An exposed tyrosine, one helical turn from a proline, marked the binding site on the target, an ArsR/SmtB family transcription factor from Facklamia lactis. Nothing was measured experimentally; all structures and binding effects were computed.

Target sequence: MNYEKLSDTLKSIADPNRLQIIELLSCGGLKACEILEFFNFSQPTLSYHMKVLCSEDLVHKSKEGRWIFYTLNEDKIAEIDSHLHQIFTKDKDHCLCDPIIKQRKKEKSND

Starting minibinder, 76 residues: GSEVFEGYFMEIDAAYDSITPEDLEAFRNGDEAVVERHSRSFLKAAGLSPEYFPEALELVREILRVAVPFADEAAQ

Here is the predicted structure of the unmutated complex.
């Protein structure tokens, strides 16, 4: 696991507006104008948030005629979800501190 | 202040993408020429009359203001 890369990605979503944008896109792709309807901020502010999400490959932008469409990068989202699950959840077969835990168990069993 | 350009998402996105780090530094230093240049480019890209220049100045200043924090985050 690359902790530095994961940390950069998490920083990009650590904003209430960007979390809501990701949730909106989980229902499917949306036009920029459709996303803006859920917020009180300006078109330039939306463009800023979308650039942050796109820069971390969380969101893909496509242009069709005069419209900008945004879609969630579901593979990237699943990767982040999996990494966070690994960090927050004990994995009895692949624990980062296994050498330390095994040493402790040897010491206690001699009691 | 930007309702005259409501629905111009593609043109606003393109304006944002055209801003360079040098443009941001000029804006921080109060250089109005960068605001005026990007405002004229926006109106041309949008196919809008030069009479909308005051509104375009307001929009471009907003775009530049939004862009400054992003550049600062990347530099840290």
């Amino acid at each position: 696991m690359n902790y530095e890369k994961l940390s950069d990605t998490l920083k990009s979503i650590a904003d209430p507006n960007r979390l809501q944008i990701i949730e909106l896109l989980s229902c499917g792709g949306l036009k920029a104008c459709e996303i803006l309807e859920f917020f009180n901020f300006s078109q330039p502010t939306l463009s800023y948030h979308m650039k942050v999400l796109c820069s971390e490959d969380l969101v893909h932008k496509s242009k069709e005629g005069r419209w900008i469409f945004y879609t969630l990068n579901e593979d990237k989202i699943a990767e982040i979800d999996s990494h966070l699950h690994q960090i927050f959840t004990k994995d009895k077969d692949h624990c980062l501190c296994d050498p330390i835990i095994k040493q402790r168990k040897k010491e206690k069993s001699n009691d | 202040g930007s309702e005259v350009f409501e629905g111009y998402f593609m043109e606003i996105d393109a304006a944002y993408d055209s801003i360079t780090p040098e443009d941001l530094e000029a804006f921080r230093n109060g250089d109005e020429a960068v605001v005026e240049r990007h405002s004229r480019s926006f109106l041309k890209a949008a196919g809008l009359s030069p009479e909308y220049f005051p509104e375009a100045l307001e929009l471009v200043r907003e775009i530049l203001r939004v862009a400054v924090p992003f550049a600062d985050e990347a530099a840290q």

Binder helices 1 and 4 lay against the target helix bearing P44, Y48 and K51. Helix 1 also reached the target's basic K61, K63 and R66, while the loop preceding it made backbone hydrogen bonds to target Q43. A script chose the binder mutations, applying each set to the best design so far.

In round 1, as long as E11A, E62R and E73P were included, the binder was predicted to underperform the starting design. The variant could not be placed reliably. E11 had formed a salt bridge with target R66, E62 had hydrogen-bonded to target S42 and rested on P44, and E73 had grazed target Y48. Losing the acidic contacts or putting proline in helix 4 could each have contributed.

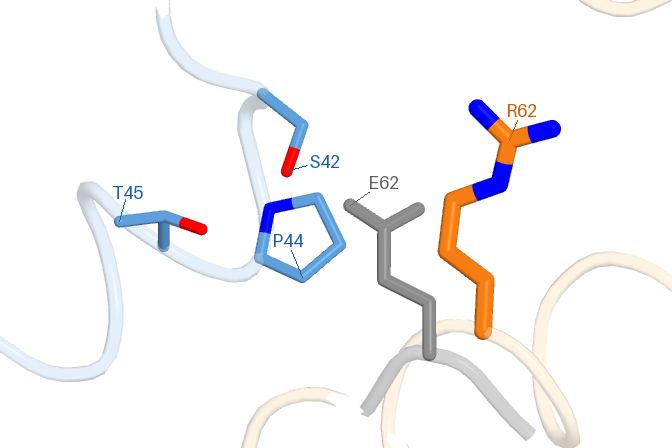
E62R beside target S42, P44 and T45, with the old side chain gray, the new one orange and target residues blue. Throughout, dashed lines are the polar contacts of just the one model drawn; a bond that most other predictions lack is treated as absent in the text.

If E6M and I12Q were made, as in round 2, predicted binding would probably be compromised. E6 had only brushed target Q43, whereas I12 had packed against target Q43 and P44. A polar amide may have suited the proline ring less well than isoleucine, although no dependable model of the complex emerged.

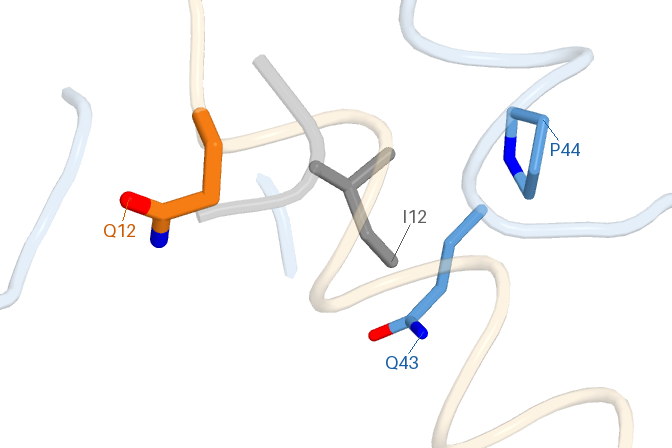
I12Q, overlaid on the earlier pose, near target Q43 and P44.

The computed outcome of M10N, Y16E and I63E in round 3 was a strongly destabilized complex of uncertain geometry. M10 had lain along target K63 and R66, Y16 against target Y48 and K51, and I63 on target P44. All three mutations replaced packing surface with polar or charged groups, which are costly to bury.

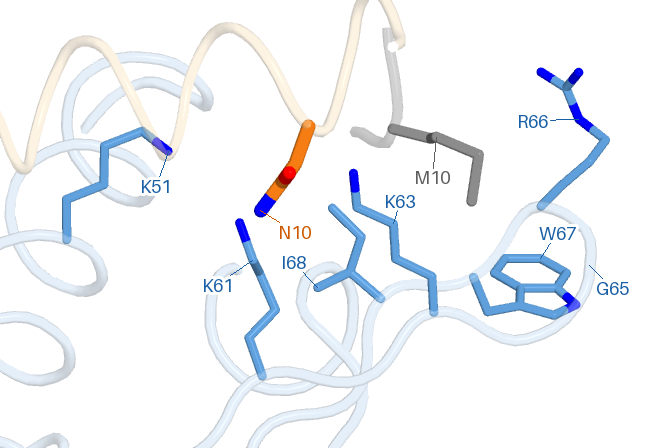
M10N, overlaid on the earlier pose, near target K63, G65, R66 and W67.

Round 4 flagged F9Y and E62V as possibly neutral for predicted affinity. F9 had contacted target A32, C33, L36 and Q43; tyrosine kept C33 and Q43 and added a backbone hydrogen bond to the latter. V62 retained target P44 but lost the bond to S42. The loop's bonds to target Q43 and the L59 contact with target P44 also disappeared. The contacts did not explain why these losses were tolerated, and the starting design was kept.

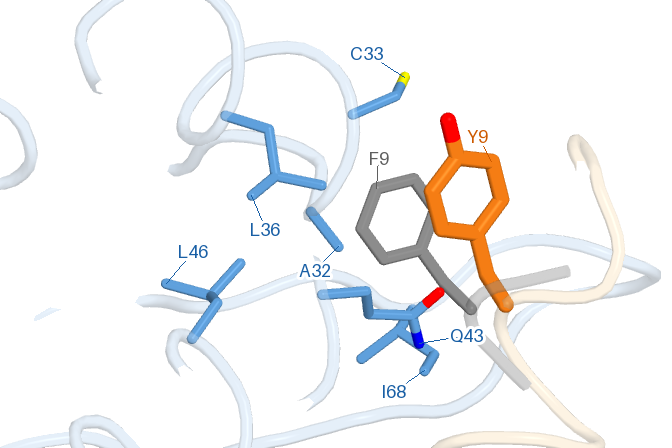
F9Y among target A32, C33, L36 and Q43.

With F5D, D17Y and F70L included in round 5, the binder was expected to bind less well than the starting design, and its position was unresolved. F5 had bonded to target Q43 through its backbone, D17 had paired with target K51, and F70 had covered target Y48 and V52. Removal of the charge pair or of the aromatic cover offered plausible explanations.

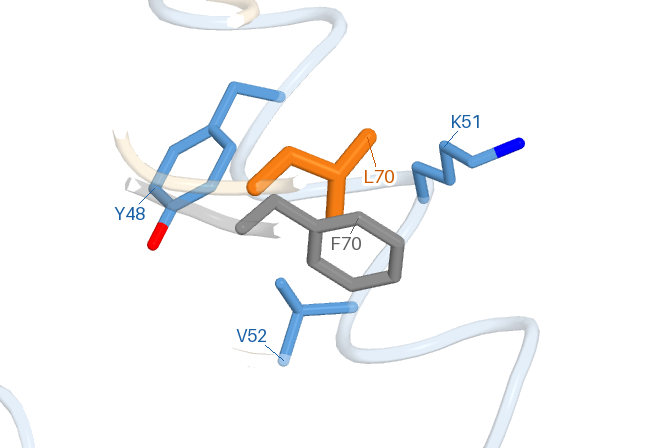
F70L facing target Y48, K51 and V52.

Introducing L59A and E73I, in round 6, would probably weaken binding, according to the prediction. L59 had touched target P44, which alanine might not reach, while E73 had lain at the fringe of target Y48. The new contacts could not be assigned with confidence.

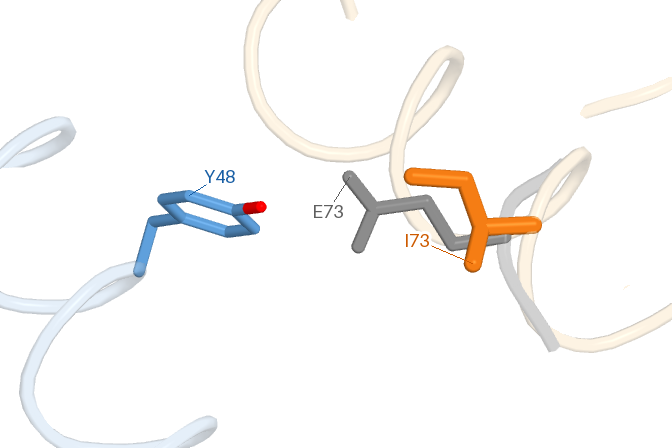
E73I, overlaid on the earlier pose, beside target Y48.

In round 7, the modelled outcome of E11R, D13T and Y16F was a large destabilization, with no reliable bound arrangement. E11 had paired with target R66, D13 had bridged target K51 and K61 while touching I68, and Y16 had packed against target Y48 and K51. Removing two acids and adding an arginine probably fitted this basic surface poorly, but the individual effects were inseparable.

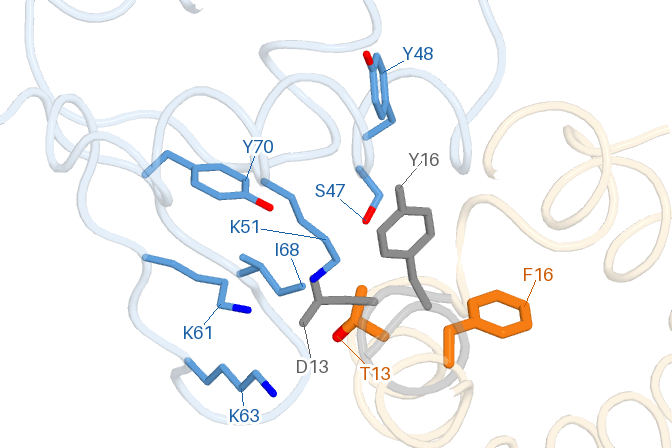
D13T and Y16F, overlaid on the earlier pose, near target Y48, K51, K61 and I68.

Round 8 flagged F9M, Y16R and D17I for a possible large loss of predicted affinity. No trustworthy pose was obtained. The mutations removed the F9 ring from target A32, C33 and L36, abolished the D17 salt bridge to target K51, and put a positive charge where Y16 had met that lysine. Poorer packing and repulsion may have combined.

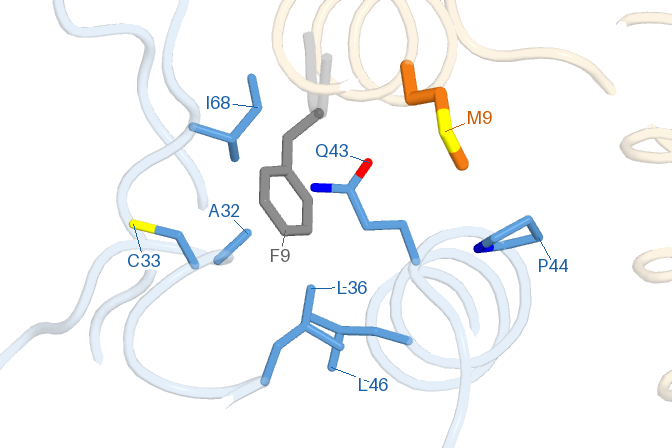
F9M among target A32, C33, L36 and Q43.

As long as it carried E6D and Y16F, the binder of round 9 was predicted to outbind the starting design, and it became the best design so far. Position 6 lost its marginal contact with target Q43, while F16 kept target Y48 and K51 and added S47. D13 gained a hydrogen bond to target S47, P69 reached target Y48, and F70 reached target K51, although the loop bonds and L59 packing were lost. Removing the hydroxyl may have let the helices settle differently, but E6D could also have contributed.

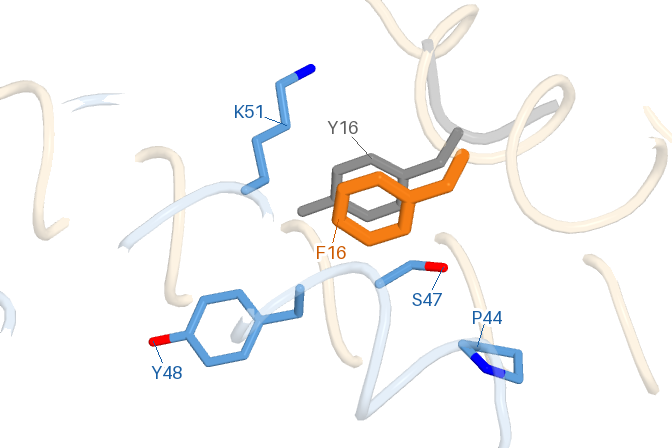
Y16F against target P44, S47, Y48 and K51.

If I12L, D13L and E62D were added, as in round 10, computed binding would probably be severely compromised. The variant had no well-defined placement. D13 had bonded to target S47 and, in this background, paired with target K61 and K63, interactions unavailable to leucine. Reshaping I12 on target P44 and shortening E62 beside target S42 may have added to the loss.

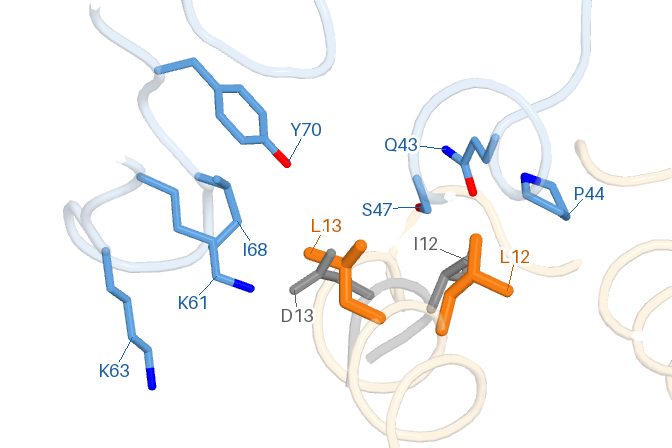
D13L and I12L near target Q43, P44, S47, K61 and K63.

The predicted outcome of M10Q, F16L and S39A in round 11 was a more stable complex, and all three were carried forward. Q10 preserved methionine's packing on target K63 and R66, added I68, and hydrogen-bonded to the target backbone at G65 and W67. L16 kept the partners of F16, position 39 stayed off the interface, and the loop bonds and L59 packing returned. An amide satisfying the target's backbone was a likely source of the gain, though it was not tested alone.

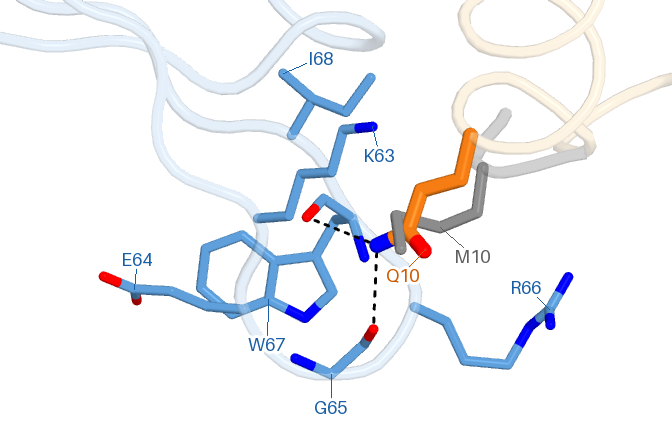
M10Q beside target K63, G65, R66, W67 and I68.

Round 12 flagged D6R and Q10D for a possible loss of computed affinity. Position 6 skimmed target Q43 before and after. D10 formed a salt bridge with target K63 but gave up the backbone bonds and the packing on target R66 and I68. E11 also lost target R66, and E73 a hydrogen bond to target Y48. Complementary charge apparently could not replace glutamine's reach and hydrogen-bond donor.

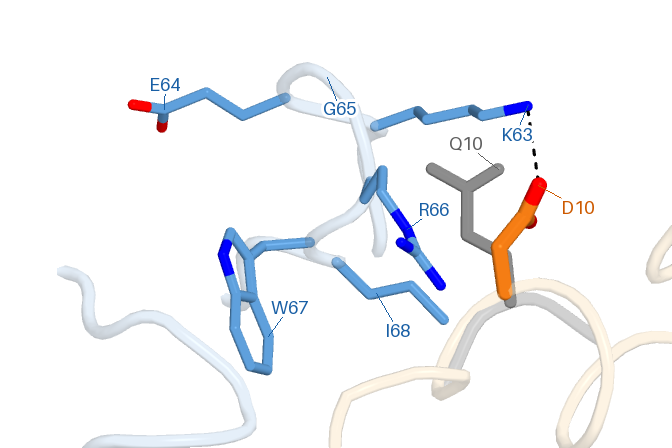
Q10D beside target K63, G65, R66 and W67.

With E32L, L48K and L57K included in round 13, the binder was expected to outbind the best design so far, which it replaced. None of these binder positions contacted the target consistently before or after, so the contacts did not explain the gain. An effect on the binder's fold or surface charge was possible.

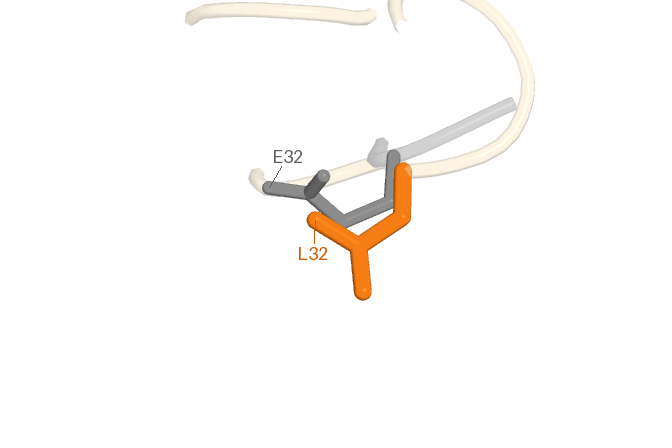
E32L on the binder, with no target residue near enough to draw.

Making L16Y and L59F, in round 14, would probably impair predicted binding greatly. L16 had fitted against target S47, Y48 and K51, and L59 against target P44; their replacements could not be located reliably. Two larger rings may have crowded the interface, although the starting design had accommodated Y16 alongside L59.

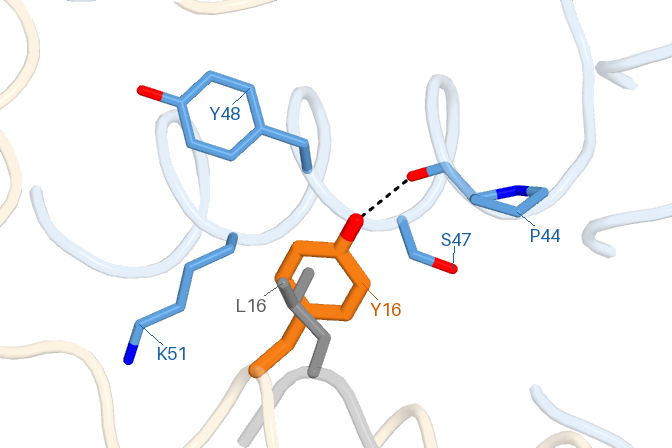
L16Y against target P44, S47, Y48 and K51.

In round 15, the computed outcome of F5H, D17Q and F70E was a greatly destabilized complex with no settled orientation. F5 had contributed a backbone bond to target Q43, which histidine could in principle keep. Likelier liabilities were neutralizing D17 opposite target K51 and placing a carboxylate where F70 had covered target Y48, K51 and V52.

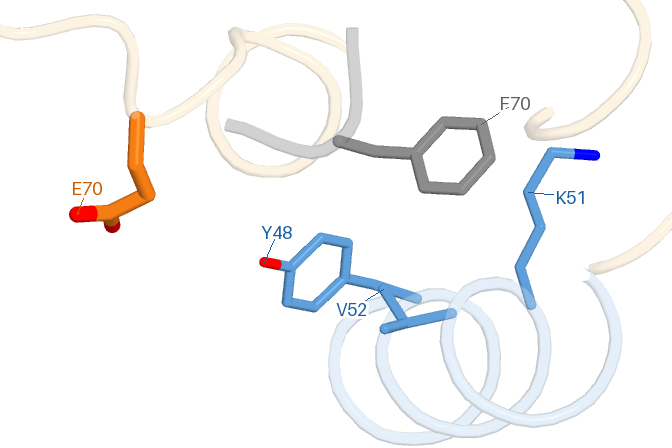
F70E, overlaid on the earlier pose, facing target Y48, K51 and V52.

Round 16 flagged D6L and D17M for a possible drop in modelled affinity. Position 6 remained at the edge of target Q43. M17 lay against target K51 in place of the salt bridge, and P69 lost target Y48. The result suggested that this lysine was better served by an acid than by nonpolar packing.

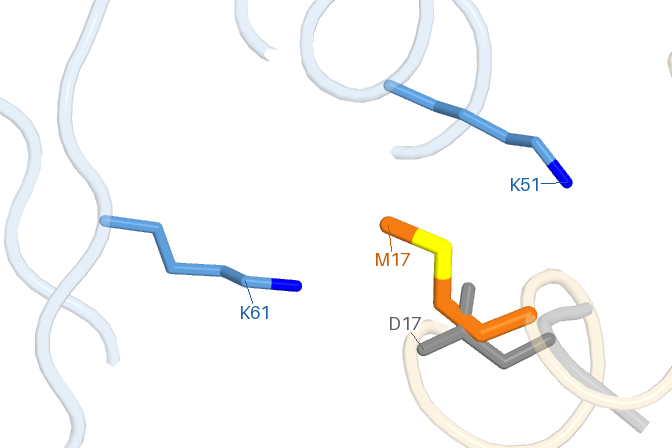
D17M near target K51 and K61.

As long as P69E was included, in round 17, the binder was predicted to outbind the best design so far, and the mutation was kept. P69 had rested on target Y48, whereas E69 made no lasting target contact. Instead, A67 met target Y48 and F70 reached target H49, while L16 and F70 left target K51 and L59 left target P44. The benefit of this single mutation seemed indirect, perhaps because helix 4 became more regular without proline.

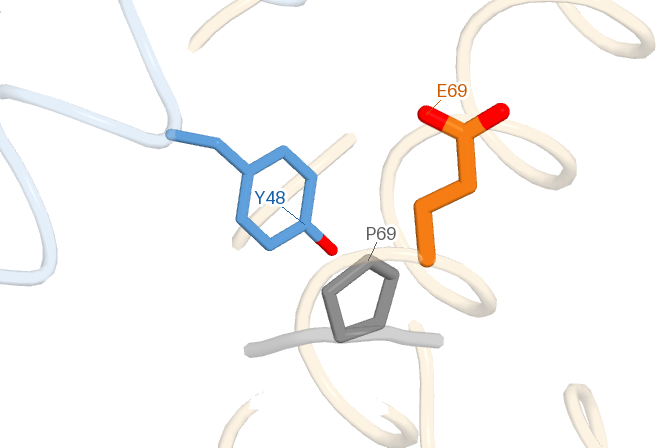
P69E beside target Y48.

The round 17 design was the best overall and was predicted to bind far better than the start, with a confidently modelled interface. It carried E6D, M10Q, Y16L, E32L, S39A, L48K, L57K and P69E.

Final sequence: GSEVFDGYFQEIDAALDSITPEDLEAFRNGDLAVVERHARSFLKAAGKSPEYFPEAKELVREILRVAVEFADEAAQ

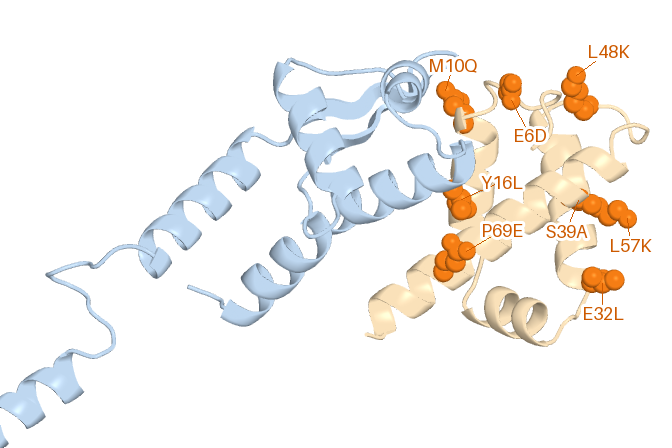
The final complex, with the target pale blue, the binder pale orange and side chains differing from the start as orange spheres.

Overall, the predictions favored a nonpolar binder surface over target P44 and Y48, supplied by I12, L16, I63, V66 and A67. Aromatic rings flanked it, with F9 on target A32, C33 and L36, and F70 on target Y48, H49 and V52. The favored polar contacts were a glutamine at position 10 for the target backbone from G65 to W67, acids at 11 and 13 for target R66 and K61, and probably an acid at 17, although its salt bridge was absent from the final model. The bonds from E62 to target S42 and from the loop to target Q43 appeared more dispensable. The predictions disfavored proline at 69 and, on the less direct evidence of combined mutations, charged or polar groups in the nonpolar patch, shorter side chains at 10, added bulk at both 16 and 59, and removal of the acids facing the target's basic residues.